# Mutating a nanobody against a GPP34 family phosphoprotein

The target is a GPP34 family phosphoprotein from Mycobacteriaceae.

Target sequence: MSRRAAETLRGGTCVGTAPASLRSPLSVPPHTDTPKLDPNLDLVCALLWNGDPAVLAHVADDDLDAPADRIVGVIRWMHRTGRIITPVTVGDELLRQVPQVGRSGCGPVTSVLAALREASTRGVCPEAARDLACAVVARSLRRRIETASVAMQSAAWAQPEADLAPMVAQIAVSVADCAHRLAVLRGEADG

Starting nanobody, numbered sequentially along the chain: QVQLVESGGGVVQAGGSLRLSCAASGSTFIAIRIAWYRQAPGNVRRLVAAINRISSLANYEDSVRGRFTISRDNAENTVSLQMNSLKPEDTAIYYCNVLYLDLEILKLEESWGQGTQVTVSS

The predicted pose of the binder on its target:
Amino acid sequence: MSRRAAETLRGGTCVGTAPASLRSPLSVPPHTDTPKLDPNLDLVCALLWNGDPAVLAHVADDDLDAPADRIVGVIRWMHRTGRIITPVTVGDELLRQVPQVGRSGCGPVTSVLAALREASTRGVCPEAARDLACAVVARSLRRRIETASVAMQSAAWAQPEADLAPMVAQIAVSVADCAHRLAVLRGEADG
Amino acid sequence: QVQLVESGGGVVQAGGSLRLSCAASGSTFIAIRIAWYRQAPGNVRRLVAAINRISSLANYEDSVRGRFTISRDNAENTVSLQMNSLKPEDTAIYYCNVLYLDLEILKLEESWGQGTQVTVSS
């Protein structure tokens, strides 16, 4: 049921209707059938179509990029408060909670709603929510390590000696927290 | 090594409430994950609630969701478990668990408390 439902959703809004000035038809693969690896929006898609929102206990807001982080935050709140999660109800809640800039769709709410629309049509199987949460957190772990390496390289000869060990400790905590959450999602640790 | 001391256990009537606390002492440390487990007689120790320090994400066993709340005290190195609408099946020894970085040796460690008994009478 759910995998077939996700597959049938691909066609309605995926036809590459971006403005012509934003597309380059000669230099890109077909614009609607080029697979992009976007675990953030794939996770949102799975959750919108009855993927298990309990996985969000292990996905932090800063594991996600804007605007997906905003959408997941609303979904997490809706799950915590016992609300039913669908594309329409999430959209209504985003309109209620997210500050608007202008009434005709200028500002943050418009970009978040556009991302919600894109996510809802990506054709992701709802049963994939846990695997997609793993992908999100695994990418986040790598990003935290990459960011830490840049920070440590910069700090090694620029920061006072007394600040070096505390900085490494903070990095270790951030990485260990993220790694633990990934292990929980994979069934390798208690959550 | 970090030492953990649980408090707040006791005997309460069904439908009542208790608040458990876990206080840490010993080495200087940073907590990564703090959790409450429970063990009923004849059963294995099971996770009840956990909270991650950095992400502030809380997770609960299904049977306690909506009734129990795990929280941290920012001013103290303590974590609490508020238990409302208690049922006889909540009767167990409750254990505090911490995954932490020990700042004196820069090593990830795990500590357990000795446990506190919670008994819910019908």
């Amino acid at each position: 049921m759910s995998r077939r439902a996700a597959e049938t959703l691909r066609g309605g809004t995926c036809v590459g209707t971006a403005p012509a000035s934003l597309r380059s038809p000669l230099s890109v693969p077909p614009h609607t059938d080029t697979p992009k690896l976007d675990p953030n929006l794939d996770l949102v898609c799975a959750l919108l179509w009855n993927g298990d929102p309990a996985v969000l206990a292990h996905v932090a807001d800063d594991d996600l990029d804007a605007p997906a982080d905003r959408i997941v935050g609303v979904i997490r709140w809706m799950h915590r408060t016992g609300r039913i999660i669908t594309p329409v109800t999430v959209g209504d809640e985003l309109l209620r909670q997210v500050p608007q800039v202008g009434r005709s769709g200028c500002g943050p709410v418009t970009s978040v709603l556009a991302a919600l629309r894109e996510a809802s049509t990506r054709g992701v199987c709802p049963e994939a929510a846990r695997d997609l949460a793993c992908a999100v957190v695994a990418r986040s772990l790598r990003r935290r390590i990459e960011t830490a390496s840049v920070a440590m390289q910069s700090a090694a000869w620029a920061q006072p000696e007394a600040d070096l060990a505390p900085m490494v400790a903070q990095i270790a905590v951030s990485v260990a927290d993220c790694a633990h959450r990934l292990a929980v999602l994979r069934g390798e640790a208690d959550g | 090594q970090v030492q953990l001391v649980e408090s707040g256990g006791g005997v309460v009537q069904a439908g009542g409430s208790l608040r458990l606390s876990c206080a840490a002492s010993g080495s200087t440390f940073i907590a990564i994950r703090i959790a409450w487990y429970r063990q009923a007689p004849g059963n294995v120790r099971r996770l009840v609630a956990a909270i991650n320090r950095i992400s502030s994400l809380a997770n609960y066993e299904d049977s306690v969701r909506g009734r129990f709340t795990i929280s941290r005290d920012n001013a103290e190195n303590t974590v609490s478990l508020q238990m409302n609408s208690l049922k006889p099946e909540d009767t167990a020894i409750y254990y505090c668990n911490v995954l932490y970085l020990d700042l004196e040796i820069l090593k990830l460690e795990e500590s357990w408390g000795q446990g506190t008994q919670v008994t819910v009478s019908s």

All structures and binding outcomes here are computed predictions, not measurements.

Variant 1. Is binding to the target worse or better with Asn52Tyr in the nanobody's CDR2? Prediction: Much better. The asparagine touches only the target's Arg181, whereas the tyrosine lies against Asp177, His180 and Arg181 and hydrogen bonds to His180. Nearby, the nanobody's Ile54 and Ser55 gain hydrogen bonds to target Asp177. The larger ring probably fills space along this helix and helps settle the loop. This variant becomes the baseline.

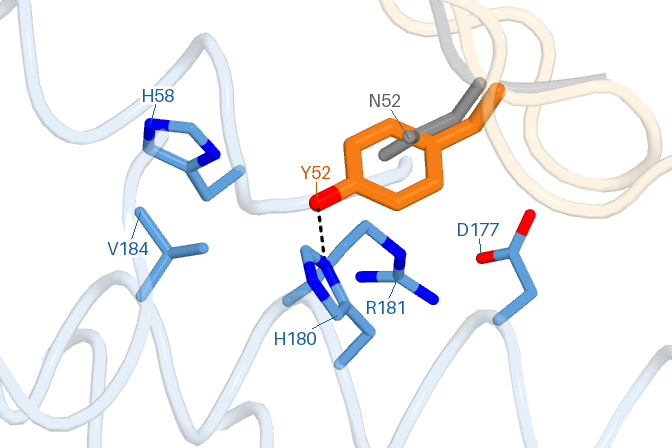
Asn52Tyr, with the old side chain in gray, the new one in orange, and target residues including Asp177, His180 and Arg181 in blue. These views use one predicted model apiece and draw its polar contacts as dashes; the text counts only contacts that most of the models share.

Variant 2. Does pairing Ile30Phe in CDR1 with Leu108Ser in CDR3 raise, lower or preserve binding? Prediction: It lowers it. Phe30 keeps the contact with target Val173 and adds Ala169, but Ser108 gives up the leucine's contact with target Ala176. The nanobody's Ile32 and Leu101 also lose touch with target Val173 and Ala169, respectively. Thinner hydrophobic packing is a plausible cause, though neither mutation can be blamed individually. Both are dropped.

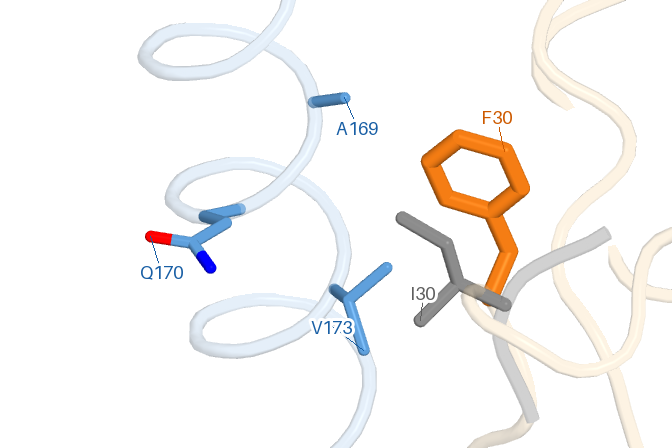
Ile30Phe beside target residues Ala169, Gln170 and Val173.

Variant 3. True or false: Leu99His, in CDR3, would outperform the baseline in binding the target. Prediction: False, it would fall far behind. Leu99 rests against the target's His180, and with histidine in its place the nanobody cannot be reliably positioned on the target. There are no new contacts to inspect, but a polar ring may be a poor substitute for leucine's nonpolar surface. Leu99 stays.

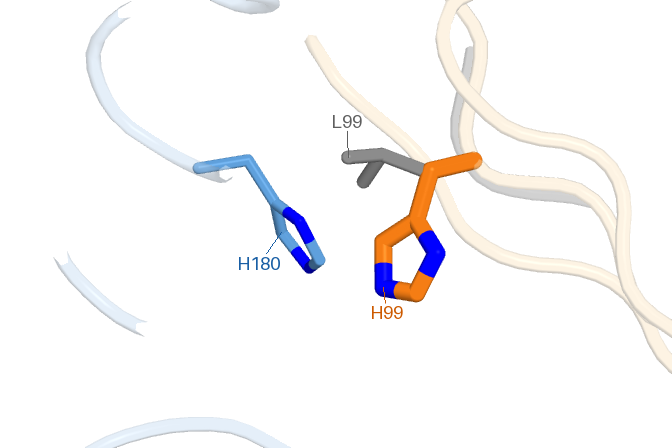
Leu99His next to the target's His180.

Variant 4. Is binding worse or better with Ile32Val in CDR1? Prediction: Better. Isoleucine contacts the target's Val173, Ala176 and Asp177, and valine, one carbon smaller, keeps the latter two in this model. The contacts do not explain the gain, although a smaller branched side chain might sit more comfortably against the helix. Val32 joins Tyr52 in the baseline.

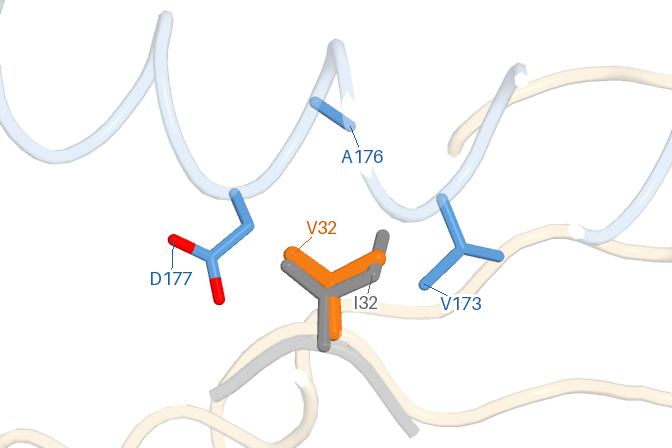
Ile32Val with target residues Val173, Ala176 and Asp177.

Variant 5. Do Ile54Leu in CDR2 and Leu103Tyr in CDR3 together raise, lower or preserve binding? Prediction: They lower it sharply. Leu54 still meets the target's Val173 and Ser174, but the backbone hydrogen bonds from nanobody positions 54 and 55 to target Asp177 disappear, as does Ser55's contact with target Arg181. Tyr103 settles against target Ala169, which the leucine only grazes. A disturbed CDR2 loop could explain the loss, but the two mutations are not tested separately. Neither is kept.

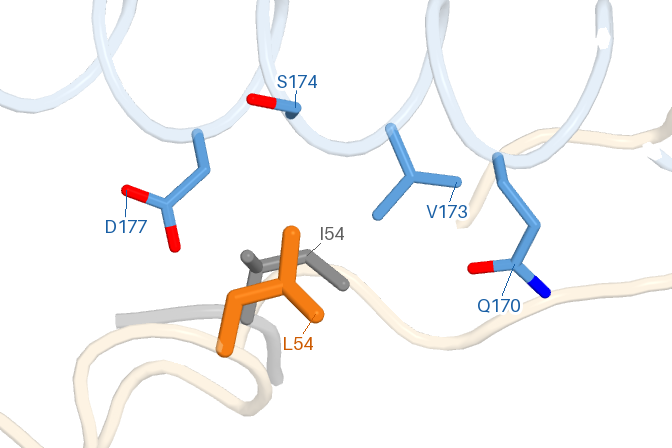
Ile54Leu near target residues Val173, Ser174 and Asp177.

Variant 6. True or false: Ile30Leu, in CDR1, would bind the target better than the baseline. Prediction: False, the two would roughly tie. Both side chains touch the target's Ala169 and Val173. They have the same size and similar hydrophobicity, and this spot appears indifferent to where the chain branches. The baseline keeps Ile30.

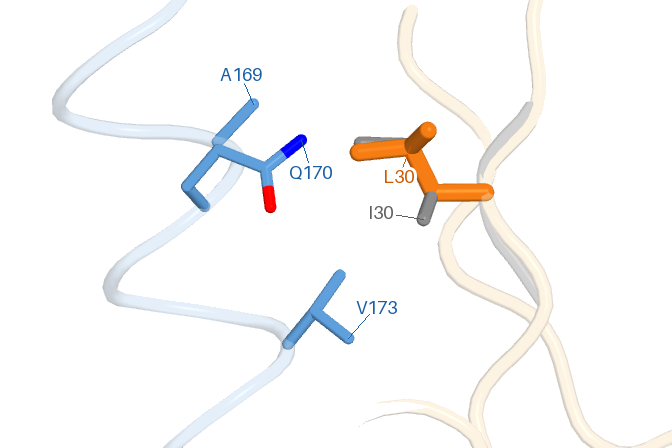
Ile30Leu alongside target residues Ala169, Gln170 and Val173.

Variant 7. Is binding worse or better with Tyr52Asn, which restores the original CDR2 residue? Prediction: Much worse. The reversal removes the ring that spans the target's Asp177, His180 and Arg181, and no dependable bound arrangement emerges. This agrees with variant 1 and suggests that the tyrosine remains important with Val32 in the nanobody. Tyr52 stays.

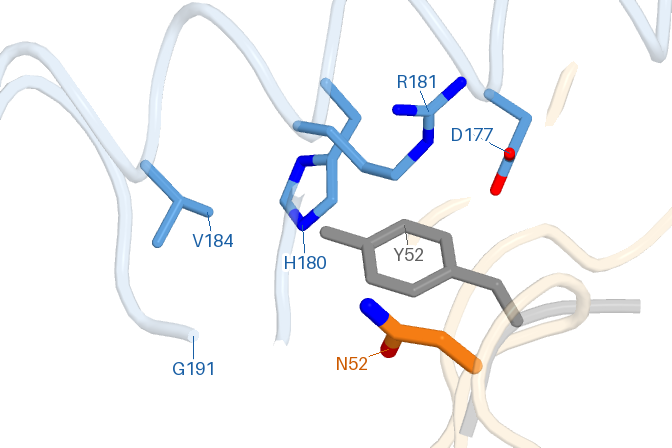
Tyr52Asn among target residues including Asp177, His180 and Arg181.

Variant 8. Does combining Arg33Asn in CDR1 with Ala58Tyr in CDR2 raise, lower or preserve binding? Prediction: It roughly preserves it. Asn33 stays against target His180 but lacks arginine's hydrogen bond to the backbone of target Asp190. Position 58 only brushes target Ala57 either way. The nanobody's Tyr52 trades its Asp177 contact and His180 hydrogen bond for packing and a hydrogen bond with target His58, while its Ala50 reaches target Gly191. These gains and losses may cancel, and the baseline is unchanged.

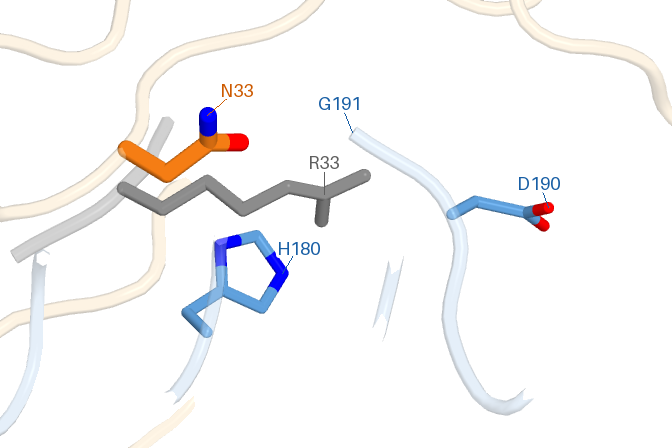
Arg33Asn with the target's His180, Asp190 and Gly191.

Variant 9. True or false: the CDR2 variant Tyr52Ser would outperform the baseline. Prediction: False, it would underperform by a wide margin. The model finds no convincing placement for this nanobody. Serine has a hydroxyl, as tyrosine does, but is probably too short to cover the target's Asp177, His180 and Arg181. Together with the asparagine results, this suggests that polarity alone is not enough at position 52. The mutation is discarded.

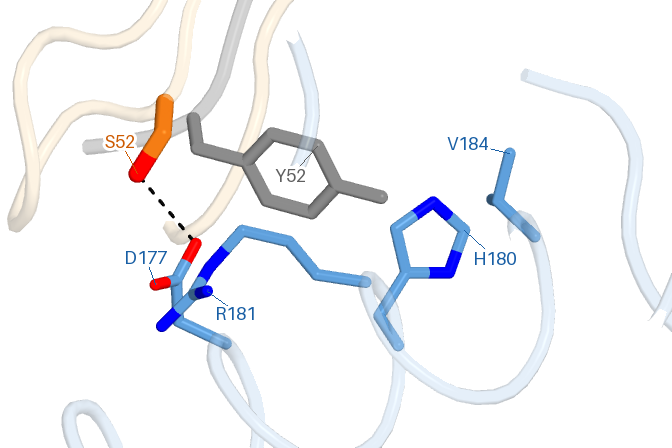
Tyr52Ser facing target residues Asp177, His180, Arg181 and Val184.

Variant 10. Is binding worse or better with Leu57Ile in CDR2? Prediction: Worse. The leucine lies across the target's Ala57, His58, Val59, Ala60 and Arg181, and isoleucine keeps all but Ala57. The nanobody's Asn59 also switches hydrogen bond partners on the target, from the Gly191 backbone to His58 and the Ala57 backbone. Branching closer to the main chain seems to fit this patch less well, so Leu57 is retained.

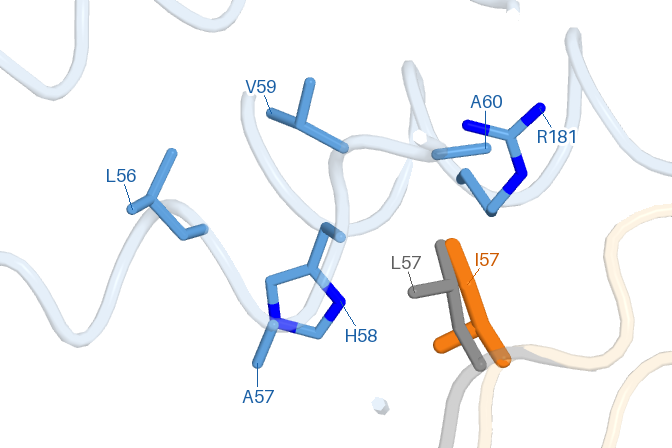
Leu57Ile against the target's Leu56 to Ala60 stretch and Arg181.

Variant 11. Do the CDR1 mutations Ile30Leu and Arg33Ile raise, lower or preserve binding? Prediction: They lower it greatly. The modelled complex is too uncertain for contacts to be read. Since Ile30Leu alone is neutral on this same baseline, Arg33Ile is the likelier cause. Asparagine is tolerated at position 33 in variant 8, so the trouble may be a branched, nonpolar side chain near target His180 and Asp190, more than the loss of arginine itself. Neither mutation carries forward.

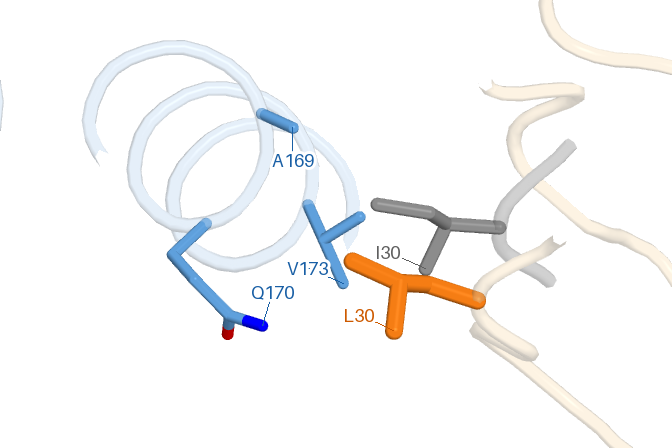
Ile30Leu near the target's Ala169, Gln170 and Val173.

Variant 12. True or false: Leu108Lys, in CDR3, would beat the baseline at binding. Prediction: False, it would do far worse. Leu108 covers the target's small, nonpolar Ala176, and the lysine variant has no trustworthy bound structure. Placing a charge against that surface is probably costly. The serine in variant 2 points the same way, although it comes with a second mutation. Leu108 remains.

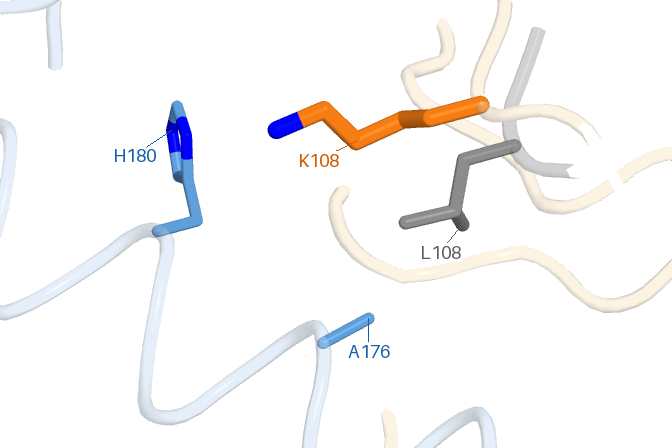
Leu108Lys beside target residues Ala176 and His180.

Variant 13. Is binding worse or better with Ile54Val and Ala58Glu, both in CDR2? Prediction: Better. Val54 keeps isoleucine's contacts with target Val173 and Ser174, along with its backbone hydrogen bond to Asp177. Glu58, like the alanine, hardly reaches target Ala57, and the nanobody's Ile30 loses its contact with target Ala169. Valine shares isoleucine's branching, which may preserve the loop's shape, but the contacts neither explain the gain nor show which mutation supplies it. Both enter the baseline.

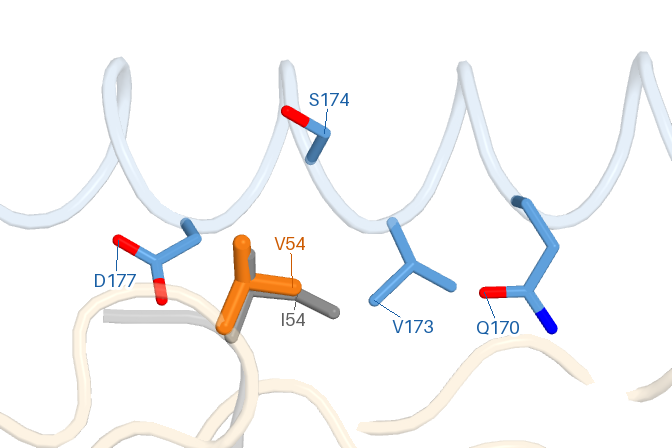
Ile54Val with target residues Gln170, Val173, Ser174 and Asp177.

Variant 14. Does Arg33Asp in CDR1 plus Tyr52Phe in CDR2 raise, lower or preserve binding? Prediction: It lowers it steeply. Asp33 hydrogen bonds to target His180 but loses the link to the Asp190 backbone. Phe52 adds contacts with target His58 and Gly191 yet, lacking a hydroxyl, loses tyrosine's hydrogen bond to His180. The nanobody's Val32 and Leu101 also lose some packing. A negative charge near target Asp190 may be unfavorable, though its effect cannot be separated from that of the missing hydroxyl. The pair is dropped.

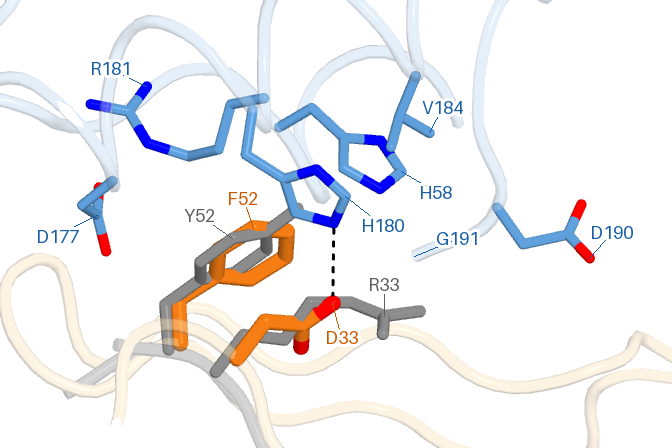
Tyr52Phe and Arg33Asp amid target residues including His58, His180, Asp190 and Gly191.

Variant 15. True or false: Ser55Lys, in CDR2, would outperform the baseline. Prediction: False, it would trail far behind. Ser55 hydrogen bonds to target Asp177 through both backbone and side chain, and touches Arg181. Lysine instead reaches the target's Ala60 and Asp62, while the nanobody's Tyr52 loses its Asp177 contact and His180 hydrogen bond. Although its charge complements aspartate, lysine seems too long to reproduce serine's close fit. Ser55 is kept.

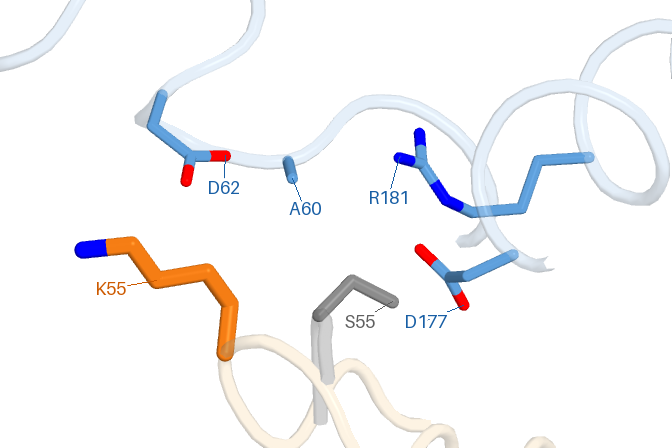
Ser55Lys with the target's Ala60, Asp62, Asp177 and Arg181.

Variant 16. Is binding worse or better with Ile30Leu in CDR1 and Glu109Gly in CDR3? Prediction: Neither; it is essentially unchanged. Leu30 holds on to target Val173 and adds Ala169, while position 109 makes no lasting target contact as either residue. The added contact brings no evident benefit in this pairing, and the baseline stands.

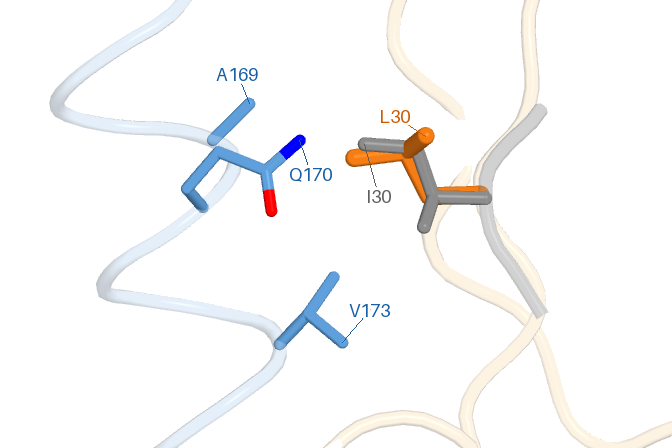
Ile30Leu and the neighboring target residues Ala169, Gln170 and Val173.

Variant 17. Does Ile30Leu alone raise, lower or preserve binding, now that the baseline carries Val54 and Glu58? Prediction: It preserves it, more or less. Leucine again touches the target's Ala169 as well as Val173, and the nanobody's Leu57 picks up a contact with target Arg76. The result echoes variant 6 and shows that extra contacts need not mean stronger predicted binding. Ile30 stays.

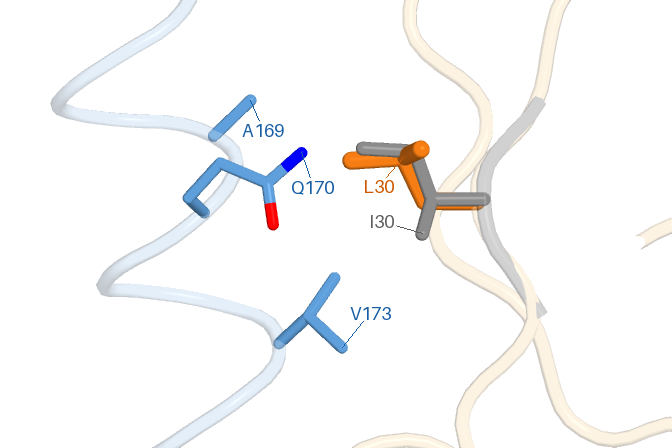
Ile30Leu shown with Ala169, Gln170 and Val173 of the target.

Variant 18. True or false: Glu109Gly on its own, in CDR3, would outperform the baseline. Prediction: False, the two would be about level. Neither glutamate nor glycine engages the target consistently, which probably explains why removing the side chain matters so little. With variant 17, this suggests that variant 16 combines two neutral mutations. Glu109 is retained.

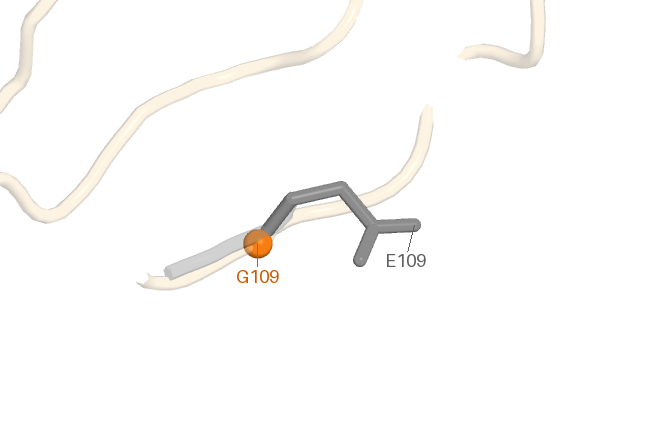
Glu109Gly, with no target residue close enough to be drawn.

The best design overall is variant 13, which carries Ile32Val, Asn52Tyr, Ile54Val and Ala58Glu. It is predicted to bind far better than the starting nanobody, and its interface is modelled with confidence.

Final sequence: QVQLVESGGGVVQAGGSLRLSCAASGSTFIAVRIAWYRQAPGNVRRLVAAIYRVSSLENYEDSVRGRFTISRDNAENTVSLQMNSLKPEDTAIYYCNVLYLDLEILKLEESWGQGTQVTVSS

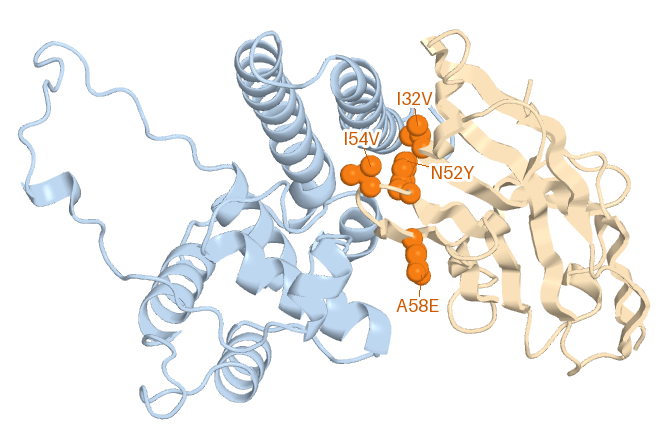
The whole final complex, with the target in pale blue, the nanobody in pale orange and the side chains that differ from the start as orange spheres.

So what does this target want from a binder? The predictions favor a CDR2 fitted closely to the target helix bearing Asp177, His180 and Arg181. Tyrosine at nanobody position 52 spans all three and gives the largest predicted gain. Ser55 and the backbone at position 54 hydrogen bond to Asp177, an arrangement that is present with valine or isoleucine at 54 and weakened in the variant containing leucine. At nanobody position 57 the preference runs the other way, with leucine favored over isoleucine against target residues 57 to 60.

Around that center, the predictions favor nonpolar side chains on the nanobody: valine at 32, leucine at 99 against target His180, and leucine at 108 against target Ala176. Position 33 suits arginine and tolerates asparagine, at least alongside Tyr58. The nanobody's Tyr37, Leu47, Asn59 and Leu101 also contact the target, but their preferences are untested. There is room for either isoleucine or leucine at 30, and for glutamate or glycine at 109.

The predictions argue against small polar residues at 52, lysine at 55 or 108, and histidine at 99. Isoleucine and aspartate at 33 also look unfavorable, though both appear only in paired mutations.